Researcher: The target is an HPt domain-containing protein from Oceanospirillaceae: MSKLHNPSVVDNLKQLIGEEKFSIILSSSRASLEGILSELKTAYTSADHETMRRAAHSIKSSVGNYGADPVSQKAEELEHKYKAQDIANAATEIEELSQLVQALLVELEEYL

The starting design is an 86-residue minibinder: SSEEEEKLRKKLRDFRKALEALFELARFFRRERRRRRASDEGPSREQREAERRLLKFILNQAENLKFQRDSIARALRRIEEEEEEE

The predicted pose of the binder on its target:
Amino acid sequence: MSKLHNPSVVDNLKQLIGEEKFSIILSSSRASLEGILSELKTAYTSADHETMRRAAHSIKSSVGNYGADPVSQKAEELEHKYKAQDIANAATEIEELSQLVQALLVELEEYL
Amino acid sequence: SSEEEEKLRKKLRDFRKALEALFELARFFRRERRRRRASDEGPSREQREAERRLLKFILNQAENLKFQRDSIARALRRIEEEEEEE
């Protein structure tokens, strides 16, 4: 089974800061990512393209810290689309991104 | 509504708690960095790079959480203002 995160990146991070501090970082990531996804959905309903672009960028940056290339690449694609105001498929795209983020968080919680 | 307001207040508490945890981690990281640099060996290049990545991680997370906190606080303020105008 392929992983959404990069095990080498996450193992190195956990080794550097220890399990307790890793738990703190992961908890902050969950709170942040869930909040950004909520803001992304709200921005879509009001056609706020700049907020959609910024939210996608923030997701890319946050998941990139775990070497999560599949998730960060998807977030980057959406960042570029929303910068160009291409939101025709955004409802589906945001749901797909949300599912990837949740799956990533589940993977990361196994390191606790 | 009262239910909607309560959900927003819970989210605000959660974001505030997460921010406090990040600040505590930043203080821990700063103390550990000082300790390593005071040691006879000092940090290696790899250690300095890892410290830089971790600091950038913490700052990025803090900025995201601050933005979400402020957004929720604005939503709560609007609800409170609407209730006062009744």

How does it sit?

Modeller: All structures and binding effects here come from calculation, not experiment. The binder lays two helices against a helical face of the target. From the first, Phe15, Leu22, Leu25 and Phe28 cover a stretch from the target's Lys21 to Ala31. From the second, Leu54 meets the target's Ile17, Phe57 its Ile25, Asn65 and Tyr66, and Phe67 its Glu39 and Arg54.

Researcher: What does N60L do? Asn60, in the binder's second helix, hydrogen-bonds to the target's Ser61.

Modeller: Computed binding holds steady, so the baseline, our best design so far, stays. Leucine packs against Ser61, which may offset the lost hydrogen bond.

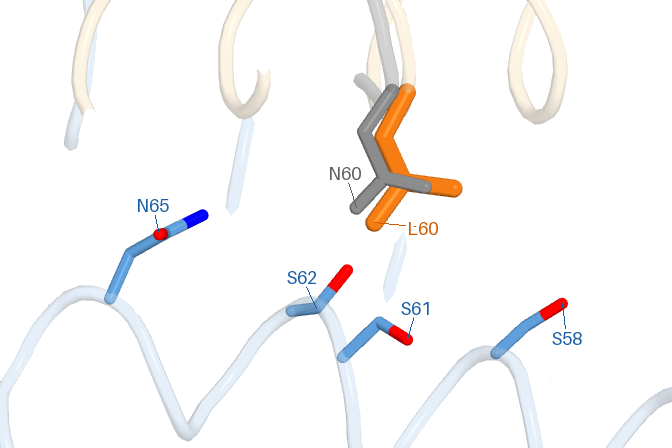
N60L beside the target's Ser61, Ser62 and Asn65, with the old side chain gray, the new one orange and target residues blue. In every panel, a dashed line is a polar contact in that particular model; only those that persist from model to model count as bonds in the text.

Researcher: And L54K/Q61F, in the same helix? Leu54 touches the target's Ile17, while Gln61 hydrogen-bonds to its Ser29 and Ser62.

Modeller: This variant is less likely to bind, by the model, and has no reliable placement on the target. A charge against isoleucine could be costly, as could a bulky ring among serines, but their effects cannot be separated.

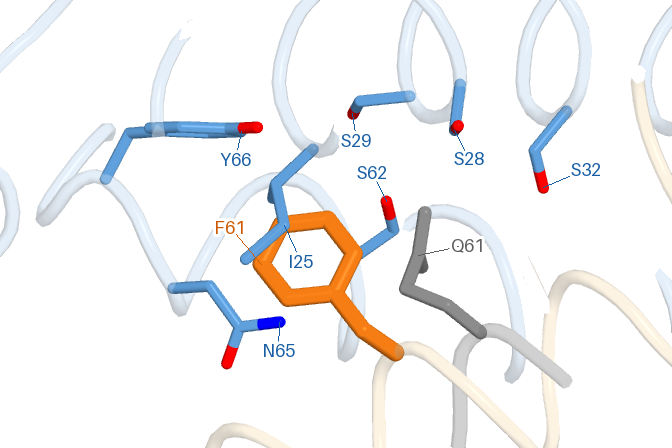
Q61F among the target's Ser28, Ser29, Ser32 and Ser62.

Researcher: Further along, Gln68 rests on the target's Gly35. What about Q68F?

Modeller: The modelled interface improves, and this becomes the baseline. Phe68 covers both Gly35 and Ile36, probably because glycine leaves room for a ring to reach the hydrophobic neighbour. The binder shifts: its Lys11 forms a salt bridge with the target's Glu39 and its Asn60 bonds to Ser62, while Gln61 loses its hydrogen bonds and Phe15 leaves the target's Ala31.

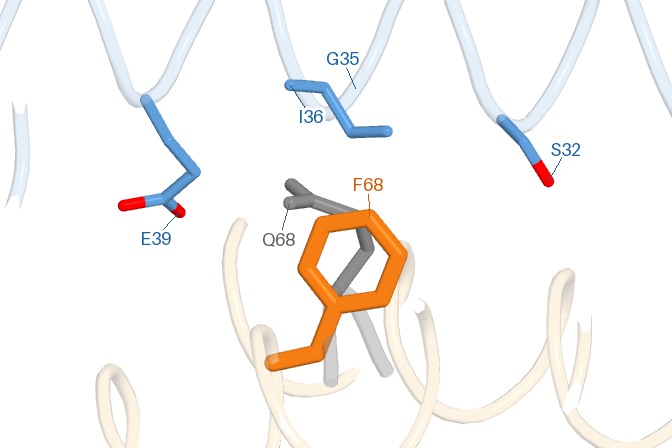
Q68F with the target's Ser32, Gly35, Ile36 and Glu39.

Researcher: Next door, Phe67 now lies against the target's Ile36, Glu39, Arg54 and Ala55. How does F67N fare?

Modeller: Computed binding goes down sharply. Asn67 hydrogen-bonds to the target's Ser58 but gives up the ring's packing, and the binder's Lys11 salt bridge disappears. A small amide seems a poor replacement for that broad nonpolar surface.

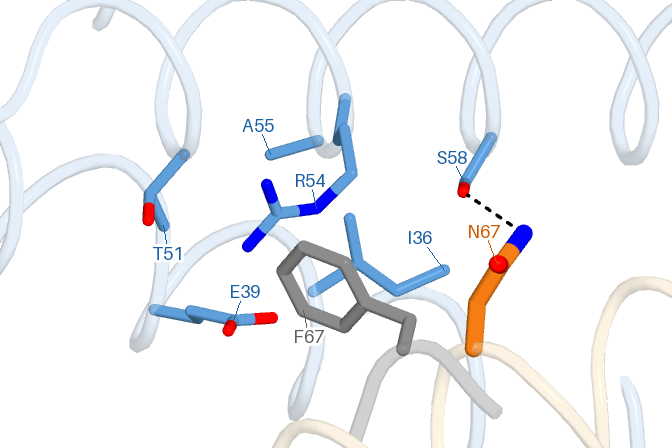
F67N with the target's Ile36, Glu39, Arg54, Ala55 and Ser58.

Researcher: What of E32D, in the first helix, where Glu32 has no lasting contact with the target?

Modeller: Predicted binding is essentially unchanged, and the baseline stands. Aspartate keeps the charge and makes no lasting contact either, so the target presumably sees little difference.

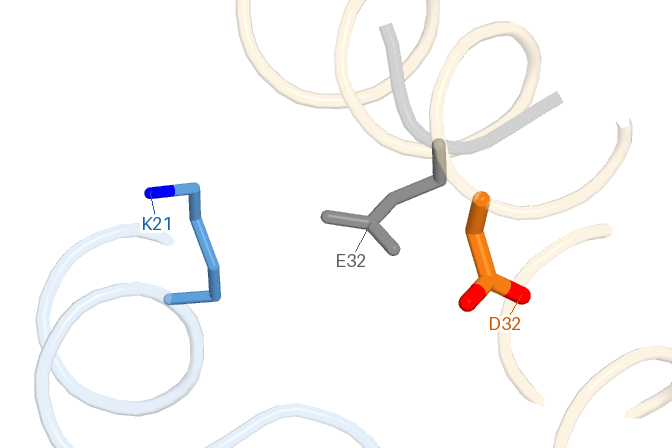
E32D with the target's Lys21.

Researcher: Suppose Phe67, on that patch around the target's Ile36, becomes another kind of ring, with F67H?

Modeller: That is predicted to weaken binding. Histidine still touches Ile36 and hydrogen-bonds to the target's Glu39 and Ser58, but loses its Arg54 and Ala55. The Lys11 salt bridge also goes. Polar bonds apparently do not repay the lost packing.

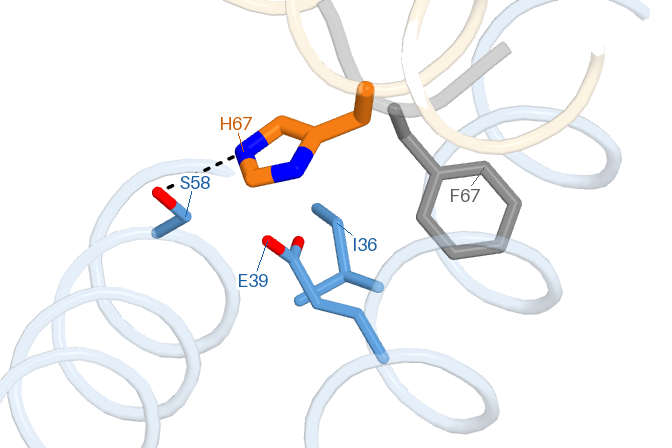
F67H with the target's Ile36, Glu39 and Ser58, the old binder overlaid on the new pose.

Researcher: Ala50, in the binder's second helix, touches the target's Leu16. What happens with A50F?

Modeller: The modelled interface deteriorates. The ring reaches the target's Leu13 as well as Leu16, but the binder's Arg31 ends up near the target's Lys21. Repulsion between those positive charges might contribute, though the contacts give no firm explanation.

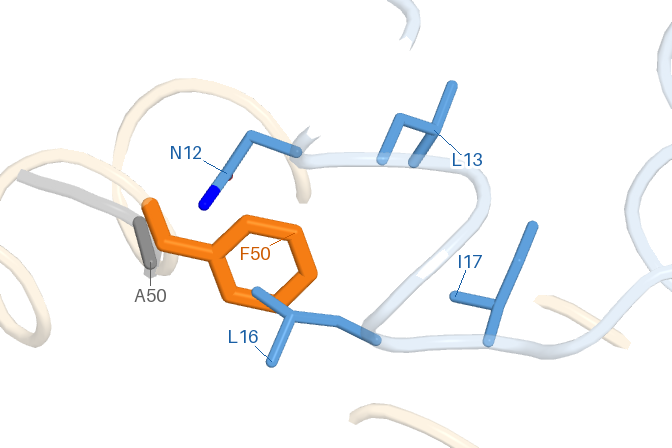
A50F with the target's Asn12, Leu13, Leu16 and Ile17.

Researcher: And R53Y? Arg53, a turn further on, leans on the target's Val9.

Modeller: By the model, it is about as likely to bind, so Arg53 stays. Tyrosine also leans on Val9, suggesting that a ring serves as well as arginine's hydrocarbon stem.

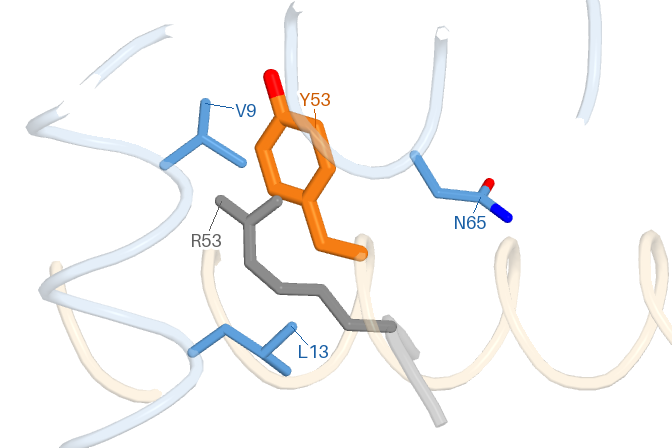
R53Y with the target's Val9, Leu13 and Asn65.

Researcher: In this baseline, the binder's Gln61 only grazes the target's Ser28 and Ser32. What does Q61L bring?

Modeller: Computed binding goes up, and the substitution is carried forward. Leu61 merely brushes Ser28, so direct contact explains little, although the binder's Lys17 gains a hydrogen bond to the target's Ser27. Leucine may help by favouring the helix and replacing an amide that had lost its partners.

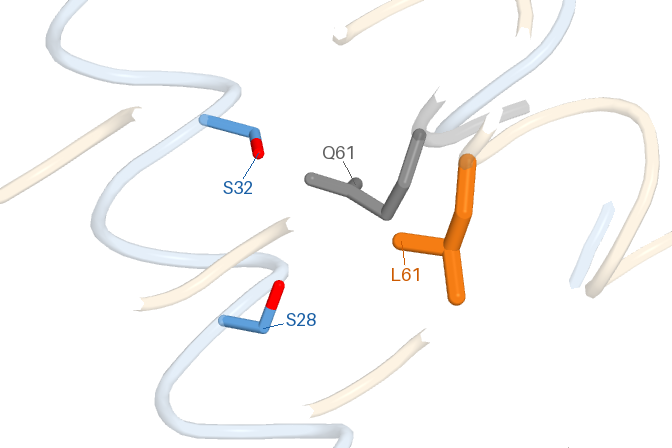
Q61L with the target's Ser28 and Ser32.

Researcher: How about A21S? Ala21, in the first helix, lightly touches the target's Ile24 and Ser28.

Modeller: The modelled interface deteriorates markedly. Serine keeps a faint contact with Ile24, but the binder shifts. Its Lys11 and Glu24 lose salt bridges to the target's Glu39 and Lys21, and its Lys17 lets go of Ser27. Some new packing appears without compensating. Perhaps a hydroxyl is poorly accommodated here, or serine unsettles the helix.

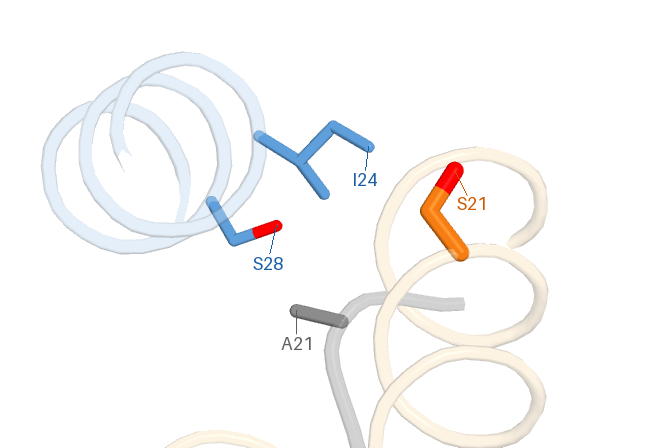
A21S with the target's Ile24 and Ser28.

Researcher: With Leu61 in place, Phe67 still covers the target's Ile36, Glu39, Arg54 and Ala55. What does F67N do on this baseline?

Modeller: It is much less likely to bind, by the model, and no dependable pose emerges. That supports reading the phenyl ring as an anchor.

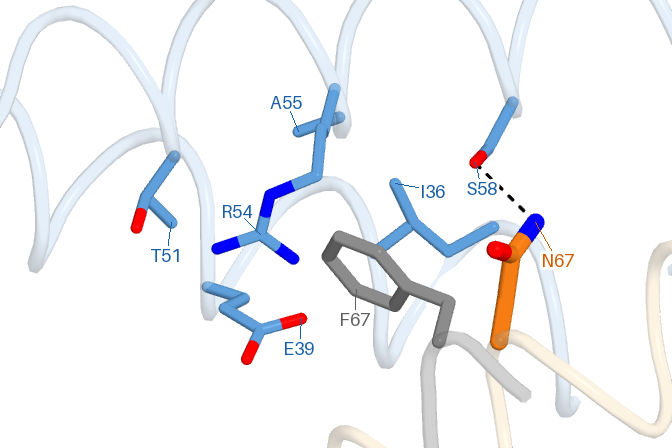
F67N with the target's Ile36, Glu39, Thr51, Arg54 and Ala55.

Researcher: And I72L? Ile72, in the second helix, has no consistent contact with the target.

Modeller: Computed binding goes down. Leucine makes no consistent contact either, so the interface offers no explanation. The different branching might alter the binder's own packing.

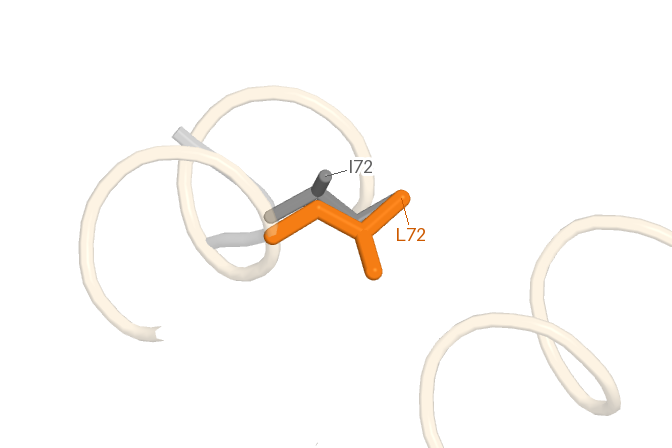
I72L, with no target residue near enough to draw.

Researcher: The binder's Asn60 now sits against the target's Ser61 and Asn65, hydrogen-bonding to Ser62 and Asn65. What about N60E?

Modeller: It is predicted to weaken binding greatly. Glutamate keeps only the bond to Asn65, the pose moves, and the binder's Lys11, Lys17 and Glu24 lose their polar links. Since leucine is tolerated in the starting design, the likely trouble is a longer, charged side chain among neutral partners.

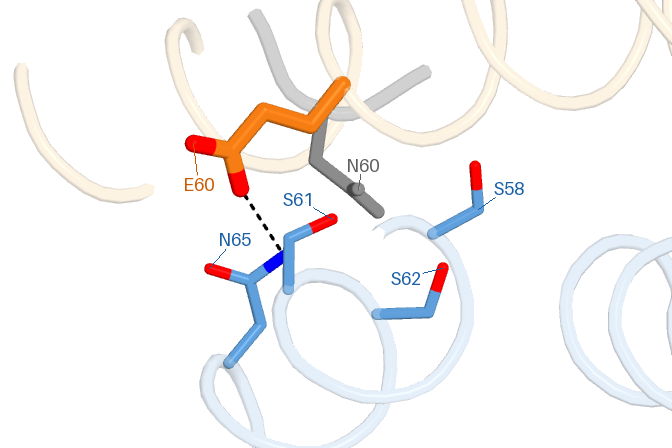
N60E with the target's Ser58, Ser61, Ser62 and Asn65.

Researcher: Phe28, in the first helix, contacts the target's Leu16, Ile17 and Lys21. How does F28W compare?

Modeller: The prediction is about level, and Phe28 is retained. Tryptophan keeps those contacts and hydrogen-bonds to the backbone of Leu16. Either ring seems to cover the patch adequately.

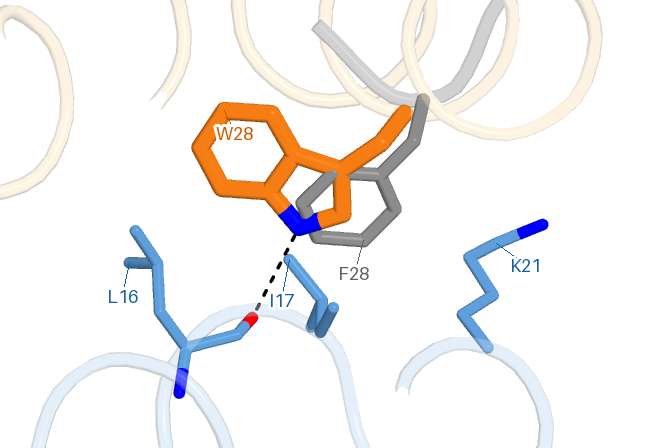
F28W with the target's Leu16, Ile17 and Lys21.

Researcher: What if the binder's Arg53, still on the target's Val9, is changed by R53S?

Modeller: Computed binding hardly moves, leaving the baseline as it is. Serine only skims Val9, and small gains and losses occur elsewhere. Together with the tyrosine result, this suggests that position 53 contributes little.

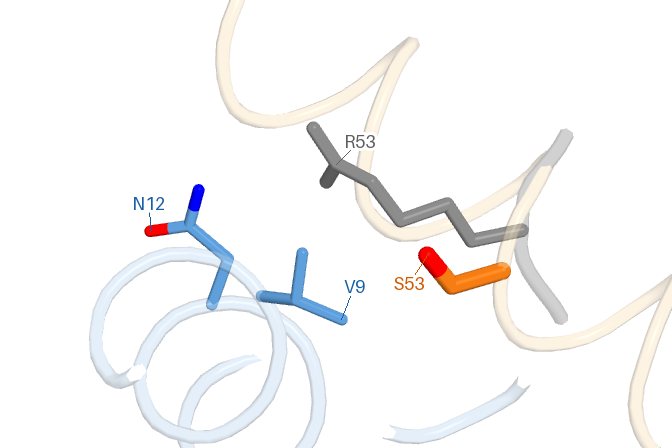
R53S with the target's Val9 and Asn12.

Researcher: Consider D14P/S71L. Asp14, in the first helix, touches the target's Ala31, and Ser71, in the second, hydrogen-bonds to its Glu39.

Modeller: The pair is predicted to strengthen binding and joins the baseline. Pro14 stays on Ala31, while Leu71 packs against Glu39. The binder's Arg74 switches its salt bridge from Glu39 to the target's Asp48, and its Lys17 gains a backbone hydrogen bond with the target's Ser28. Nonpolar side chains may suit both spots, although proline usually strains a helix. Neither substitution can be credited alone.

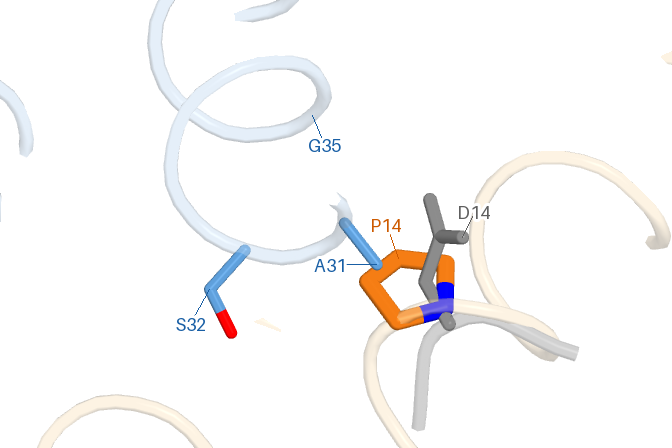
D14P with the target's Ala31, Ser32 and Gly35.

Researcher: And K56Q/F57E, in the second helix? Lys56 just brushes the target's Asn65, while Phe57 sits among its Leu13, Ile25, Asn65 and Tyr66.

Modeller: Computed binding goes down steeply, with no trustworthy pose. Putting a carboxylate in a largely hydrophobic site is the likelier cause, but the two substitutions are not assessed separately.

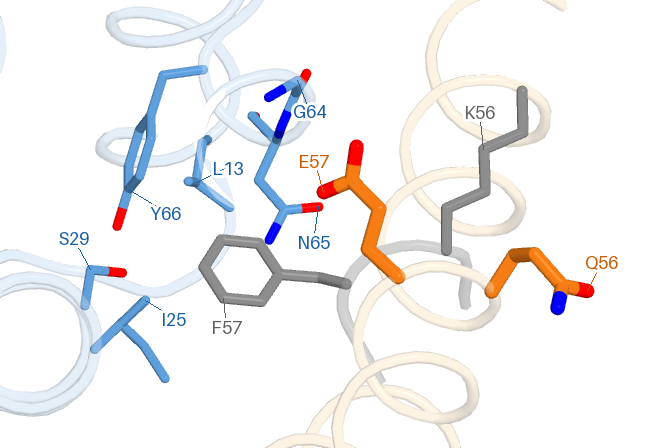
K56Q/F57E with the target's Leu13, Ile25, Asn65 and Tyr66, the variant overlaid on the earlier pose.

Researcher: Which design comes out best overall?

Modeller: The one carrying D14P/Q61L/Q68F/S71L. It has a confidently modelled interface and is far more likely to bind than the start, by the model. Its sequence is: SSEEEEKLRKKLRPFRKALEALFELARFFRRERRRRRASDEGPSREQREAERRLLKFILNLAENLKFFRDLIARALRRIEEEEEEE

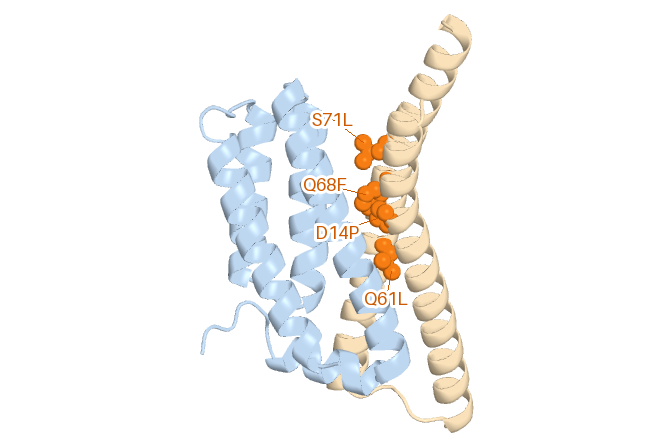
The final complex, with the target pale blue, the binder pale orange and side chains that differ from the start as orange spheres.

Researcher: So what does this target want from a binder?

Modeller: The predictions favour nonpolar cover in two regions. Around the target's Ile36, the binder's position 67 prefers phenylalanine to asparagine or histidine, and position 68 benefits from phenylalanine over Gly35. Around the target's Leu13, Leu16, Ile17 and Ile25, the binder uses Leu25, Leu54, Phe57 and an aromatic at 28, though the evidence for 54 and 57 comes from paired substitutions.

Between these regions, the predictions favour a neutral residue such as asparagine at 60, leucine at 61 and alanine at 21. Pro14 and Leu71 are supported only together. Salt bridges from the binder's Lys11, Glu24 and Arg74 to the target's Glu39, Lys21 and Asp48 accompany the best pose, while position 53 is permissive.

They argue against charge at 60, probably also at 54 and 57, and against trading the packing at 67 for hydrogen bonds. Extra bulk at 50 is disfavoured, and even conservative substitutions with little or no target contact, such as A21S and I72L, can lower computed binding.